Client: The target is a DnaJ domain-containing protein from Bacilli: MNNTEFYDRLGVSKNASPDEIKKAYRKLSKKYHPDINKDPGAEDKYKEVQEAYETLSDPQKRSAYYQYGPA

The starting antibody Fv, numbered sequentially along each chain, is: VH: EVQLVESGPALVKPTQTLTLTCSFSGFSLSTSNLGISWIRQPPGKALEWLALINLDEEYPYITYSSSLKTRLTISKDTSKSQVVLTMTNMDPVDTATYYCAREFRDEDTRRPGFDLWGRGTLVTVSS VL: QPVLTQPPSASGTPGQRVTISCSGSSSNKNVIGISWYQQVPGTAPKLLIYGDSKRHSGVPDRFSGSKSATSASLAISGLQSEDEADYYCAAVYGGSSVTFVFGGGTKLTVL

Folding the sequences together gives this model.
């Protein structure tokens, strides 16, 4: 029904623009970067943020995510 | 009232390009969980999925069978309620009944099915 | 491309329960869902089951679908002579792009 998981990972609405998605990705990527953040779970968050961005920043992958949900 | 109709040539020579048209009617073209696929079946053999294009204007999506993707192009013209498949470099092994089918996606789970099928059109590839 | 394997044939007598299996490669972990189709010879396929176990509108409840970690099954209870047909499973796979794969089909004979 609502495939919002990847948008939630980036802290954006499902109607977010490409620029909003990119801005959120850059902020969260810096926050969880393994060279900077040594907290337990930071690496997993970094990977989750990257997966969300890779999907939502490519129009074809974003459309597949909308149509079918997370694989 | 709700239907899909395939049209195209019955005979094609080897190396030629096949063009098939799926004309659909009786369902909404608004943004929905609908798409159109092409699926073929050689005589006496299994169904083989070829390609899908969704009907959603906001979130367009096209996908192809991995083994045939270099030979296939699918497109739509929503103003004509048509989906077109082209398949290049036809060979006698491509002789099959070609179906267009409507793909729907469940609103809750997003899991798809082909819930409406055309009657199919036989394409024979012969030297 | 992934392969879906079905037994090439199955049989039963009227009133019996018959199952048809559908199994894929164990390396294909991105299965989004399984659907099942009935094809009477000379006709287009007809959707029976989608989303692993959900019956399409108008399909009798004697048709049921199930899925385990390694395979999927179509069950037909109360077998009737008109159930004699070819049956296909299909899987939808995620990954780099969404793809659909049909099984090889099972010819069901009602004895």

Consultant: All structures and binding effects here are inferred by computation, not observed.

Client: Is the VH Y59G+D108V mutant worse at binding than the starting design?

Consultant: Yes, it is predicted to be worse. In CDR-H2, VH Y59 rests against the target's S63 and Y66, and its backbone hydrogen-bonds to Q67. In CDR-H3, VH D108 makes a backbone bond with target M1. The mutant cannot be placed reliably, so losing the ring is only a plausible cause. The starting design remains the template, our best so far.

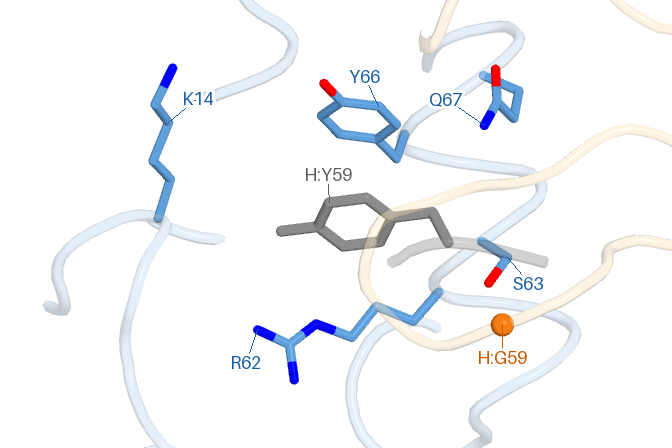
VH Y59G, overlaid on the template's pose, near target S63, Y66 and Q67, with the old side chain gray, the new orange and the target blue. Here and below, any dashes link polar atoms that lie close in one sampled model; the text counts only contacts that most of the models share.

Client: Does VH N54F+Y61F+R110G plus VL G94R leave binding intact?

Consultant: Yes, and it is predicted to improve it. VH N54 only grazes target Q67, whereas F54 lies against Q67 and Y68. VH F61 keeps the tyrosine's contacts with target Q60, A64 and Y68, though not S63, while VH G110 largely lets go of M1 and Y68. In CDR-L3, VL R94 reaches target A64, P70 and A71 and hydrogen-bonds to the G69 backbone, where glycine hardly touched anything. Broader coverage may explain the gain, but no mutation can be credited alone. This becomes the template.

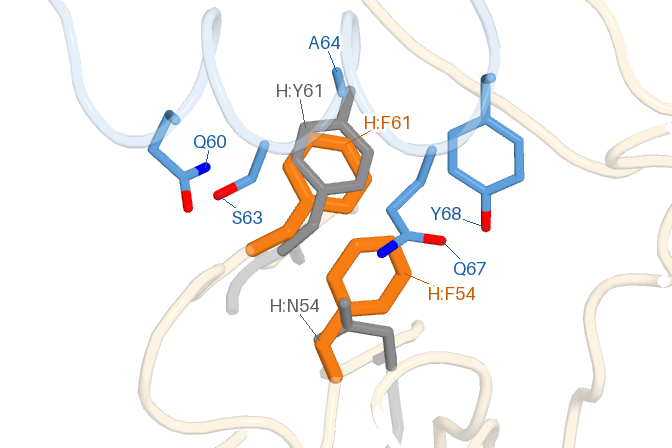
VH Y61F and N54F beside target Q60, A64, Q67 and Y68.

Client: Briefly, what is the expected effect of VH Y59F+E103A?

Consultant: It is expected to diminish binding greatly, and no dependable pose emerges. In the template, VH Y59 contacts target R62, S63 and Y66, and VH E103 hydrogen-bonds to target Y68. Phenylalanine keeps the ring, while alanine cannot make that bond. That makes E103A a suspect, though the tyrosine's hydroxyl may matter too.

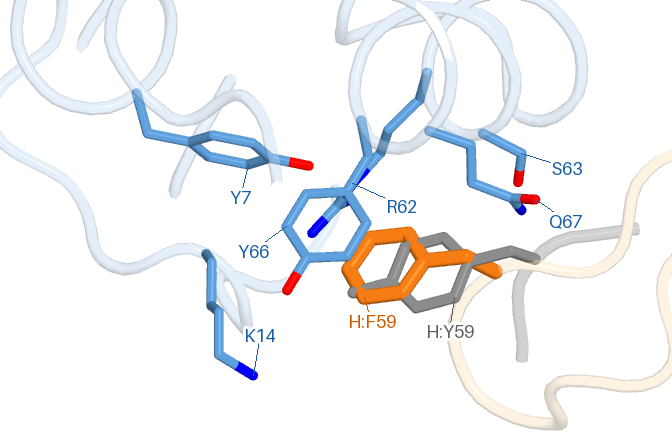
VH Y59F near target R62, S63 and Y66.

Client: If VH E58S were built, would it beat the template?

Consultant: Most likely yes, by the prediction. VH E58, in CDR-H2, only brushes target R62. Serine makes no lasting contact, and VH Y59 also loses touch with R62. The contacts don't explain the gain, but the mutation is carried forward.

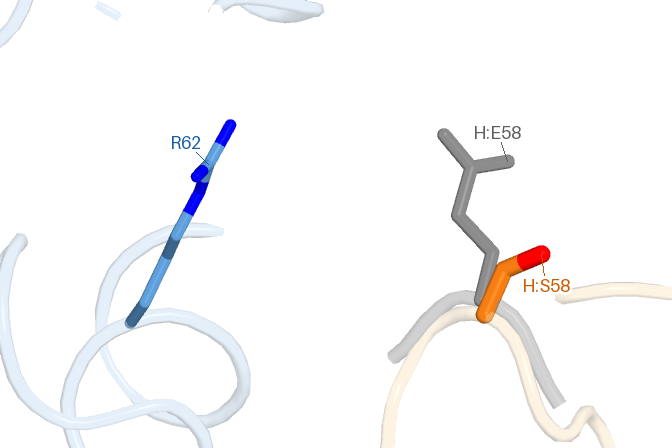
VH E58S near target R62.

Client: Is VH Y59N+T109H plus VL R94Q+F100L worse than the template?

Consultant: Yes, far worse in the prediction. VH N59 still meets target Y66, and VH H109 stays peripheral. VL Q94 keeps the bond to target G69 and contact with A71 but gives up A64 and P70. VL L100 loses a faint touch on target Y68, and VH F61 slips off that ring. Thinner coverage of the target's C-terminal end may be responsible.

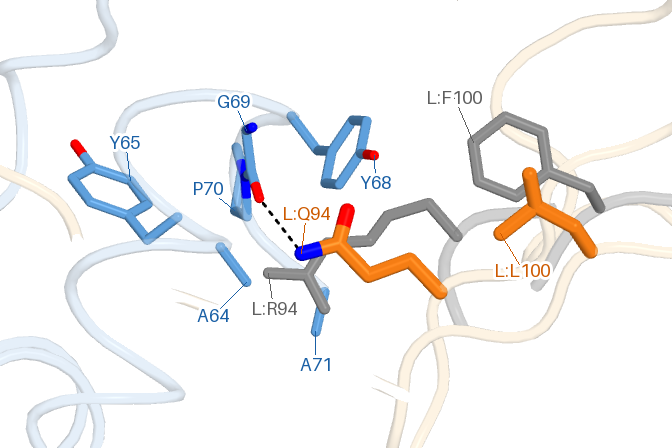
VL R94Q and F100L near target A64, Y68, G69, P70 and A71.

Client: Does VH R105S+P112I preserve binding?

Consultant: Yes, and the model has it improving. Both sit in CDR-H3. VH R105 hydrogen-bonds to target Q67 and lies against Q67 and Y68, while serine only skims Q67. VH I112 contacts Y68 as proline did. Meanwhile, VH E103 gains a bond to Q67 and presses against Y68, and VH N33 settles against Q67. Perhaps removing the bulky arginine lets these neighbors close in, or isoleucine suits the ring better. The pair joins the template.

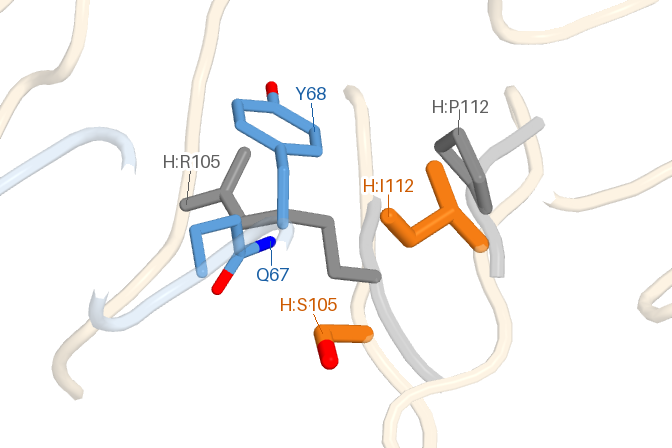
VH R105S and P112I beside target Q67 and Y68.

Client: What should I expect from VL F100Y?

Consultant: Essentially no effect on predicted binding. VL F100 now sits against target Y68. Tyrosine touches it more lightly, and VH N33 loses its contact with target Q67. The added hydroxyl seems tolerated without helping, so phenylalanine stays.

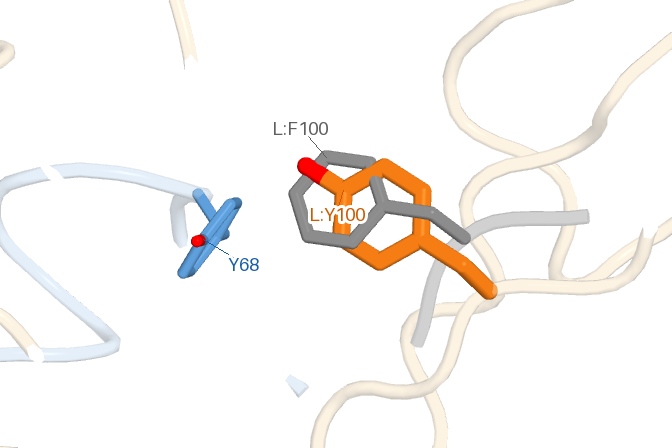
VL F100Y beside target Y68.

Client: Would VH F54P+F61M outdo the template?

Consultant: Probably not; it is predicted to fall far short, without a credible pose. VH F54 covers target S63, Q67 and Y68, and VH F61 covers Q60, A64 and Y68. Both flat rings presumably fit this helix well. Proline may also distort CDR-H2, and flexible methionine may be a poor substitute for a ring.

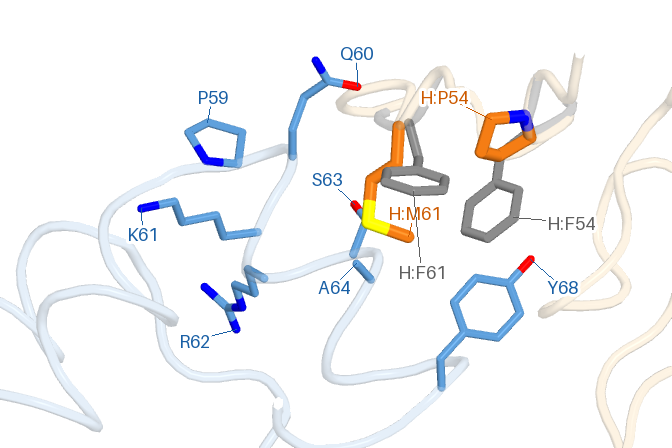
VH F61M and F54P, overlaid on the template's pose, near target Q60, S63, A64 and Y68.

Client: Is VH F54D+E103K+I112M plus VL F100Y a weaker binder?

Consultant: Yes, it is computed to be much weaker. VH D54 trades the ring's broad contact for a hydrogen bond to target Q67. VH K103 bonds to Q67 but loses glutamate's hold on target Y68. VH M112 still meets Y68, and VL Y100 now hydrogen-bonds to it. Since VL F100Y alone is neutral, the VH mutations are the likelier cause. New polar bonds apparently don't make up for what is lost around Y68.

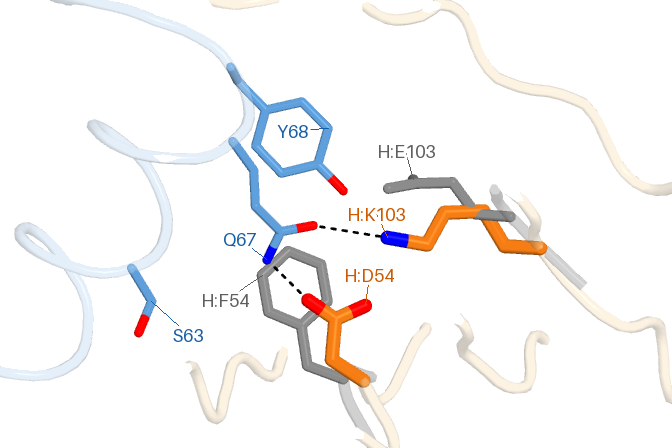
VH F54D and E103K beside target S63, Q67 and Y68.

Client: Does binding survive VH Y59N+P60G plus VL Y93V+R94I?

Consultant: No, it is predicted to be severely impaired, and the pose is uncertain. In the template, VH Y59 contacts target S63 and Y66, and the VH P60 backbone bonds to S63. VL Y93 has no stable contact, but VL R94 holds target G69, P70 and A71. Isoleucine lacks arginine's reach and hydrogen-bonding side chain, which could contribute.

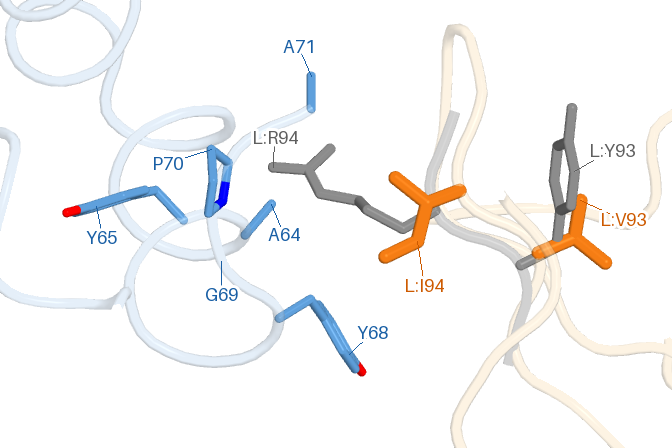
VL R94I and Y93V, overlaid on the template's pose, near target G69, P70 and A71.

Client: What is the expected effect of VL V92F+G95Y?

Consultant: It is expected to diminish binding sharply. VL F92 contacts target Y68 as valine did, and VL Y95, like glycine, only grazes target A71. However, VL I32 and F100 both lose Y68. The added bulk in CDR-L3 may crowd out the neighbors surrounding that ring.

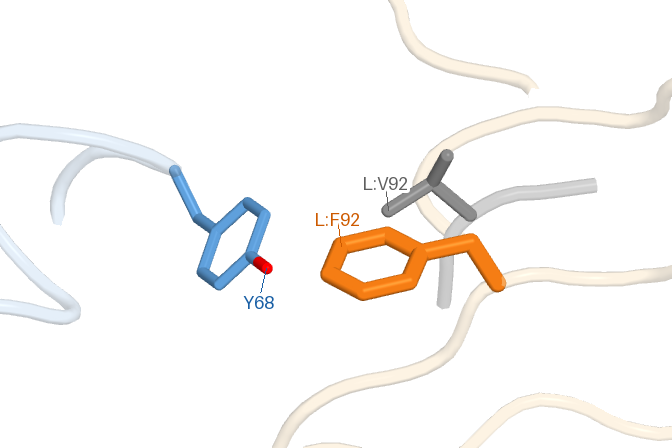
VL V92F beside target Y68.

Client: Would VH N33Q bind better than the template?

Consultant: Probably not; they are predicted to be even. In CDR-H1, VH N33 contacts target Y66 and Q67, while the longer glutamine keeps only Q67. Either amide seems acceptable, and asparagine is retained.

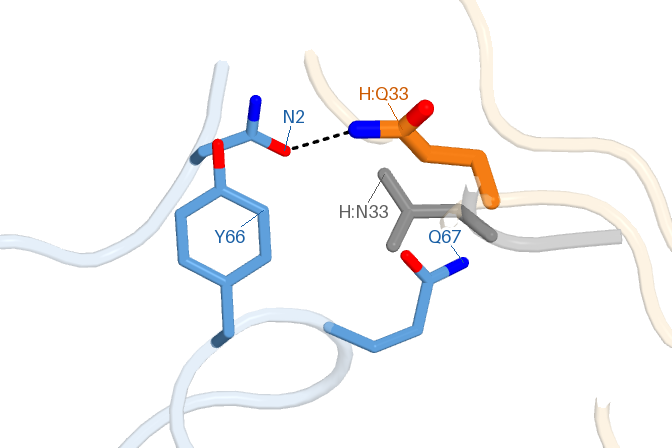
VH N33Q near target Y66 and Q67.

Client: Is VH Y59N+P60G, on its own, worse than the template?

Consultant: Yes, predicted binding is worse. VH N59 loses target Y66 and scarcely reaches S63. The backbone bond at VH position 60 shifts from target S63 to Q60, and VH E103 loses its bond to target Q67. A smaller side chain and a looser backbone may unsettle CDR-H2. The drop is milder than with VL Y93V+R94I added, suggesting that pair has its own cost.

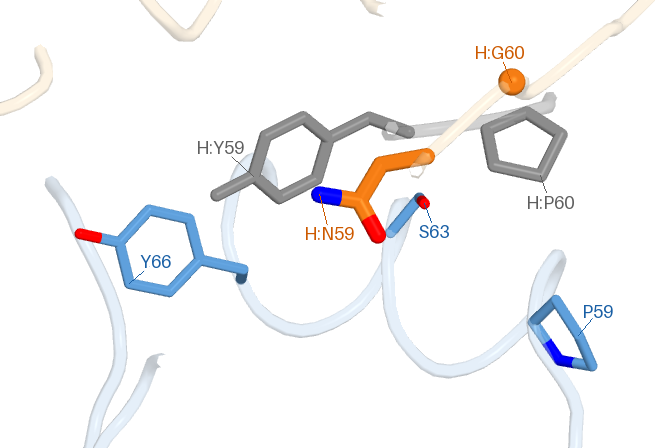
VH P60G and Y59N near target P59, S63 and Y66.

Client: Does VH F61S plus VL V98S leave binding intact?

Consultant: No, the prediction is a large loss, with no trustworthy pose. VH F61 and VL V98 both lie against target Y68, and F61 also spans Q60 and A64. Small, polar serines would probably leave those surfaces poorly covered, though I can't apportion the loss.

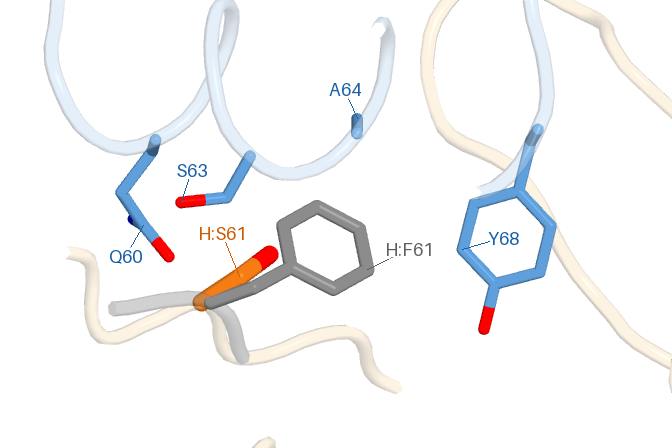
VH F61S, overlaid on the template's pose, near target Q60, A64 and Y68.

Client: And the expected effect of VL I32L+S96N?

Consultant: No real change in binding is expected. In CDR-L1, VL L32 meets target Y68 as isoleucine does, fitting their similar size and hydrophobicity. VL N96, like serine, only brushes target A71. The template is unchanged.

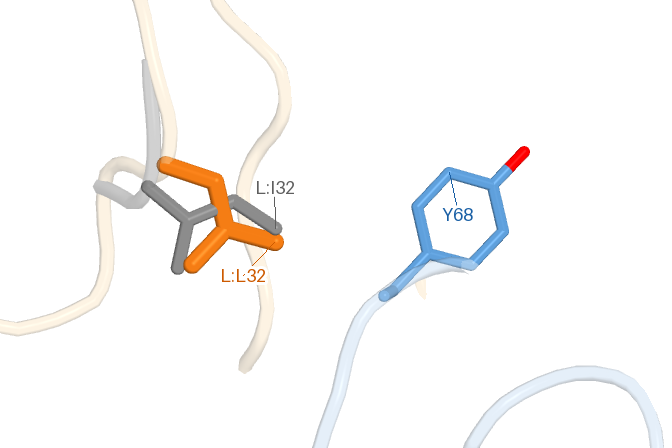
VL I32L beside target Y68.

Client: Which design is best overall?

Consultant: The one carrying VH N54F+E58S+Y61F+R105S+R110G+P112I plus VL G94R. It is predicted to bind far better than the start, with a confidently modelled interface: VH: EVQLVESGPALVKPTQTLTLTCSFSGFSLSTSNLGISWIRQPPGKALEWLALIFLDESYPFITYSSSLKTRLTISKDTSKSQVVLTMTNMDPVDTATYYCAREFSDEDTGRIGFDLWGRGTLVTVSS VL: QPVLTQPPSASGTPGQRVTISCSGSSSNKNVIGISWYQQVPGTAPKLLIYGDSKRHSGVPDRFSGSKSATSASLAISGLQSEDEADYYCAAVYRGSSVTFVFGGGTKLTVL

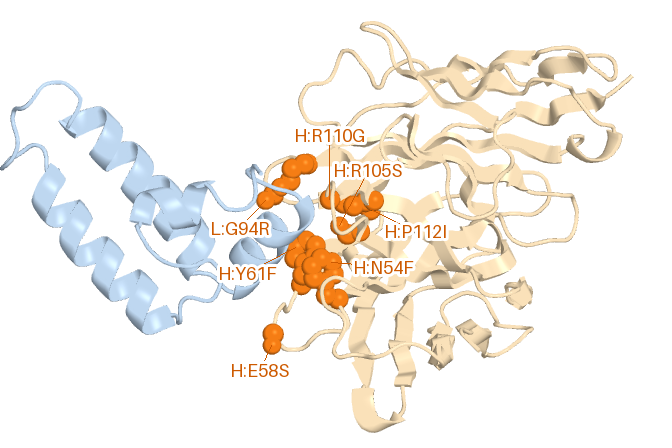
The final complex, with the target pale blue, the binder pale orange and side chains differing from the start as orange spheres.

Client: What does this target want from a binder?

Consultant: The predictions favor enclosing target Y68 with hydrophobic side chains: rings at VH 54 and 61 and VL 100, and aliphatic residues at VH 112 and VL 32, 92 and 98. Glutamate at VH 103 adds hydrogen bonds to target Q67 and Y68, with an amide at VH 33 beside Q67.

Along the target's helix, they favor VH Y59 against S63 and Y66, with backbone bonds from VH P60 to S63 and VH I62 to Q60. Arginine at VL 94 holds the target's G69–A71 tail. Small residues suit VH 58, 105 and 110.

They argue against stripping the CDR-H2 rings, replacing VH E103 or VL R94, or adding bulk at VL 92 and 95. Those warnings all come from combined mutations, so each position's share remains uncertain.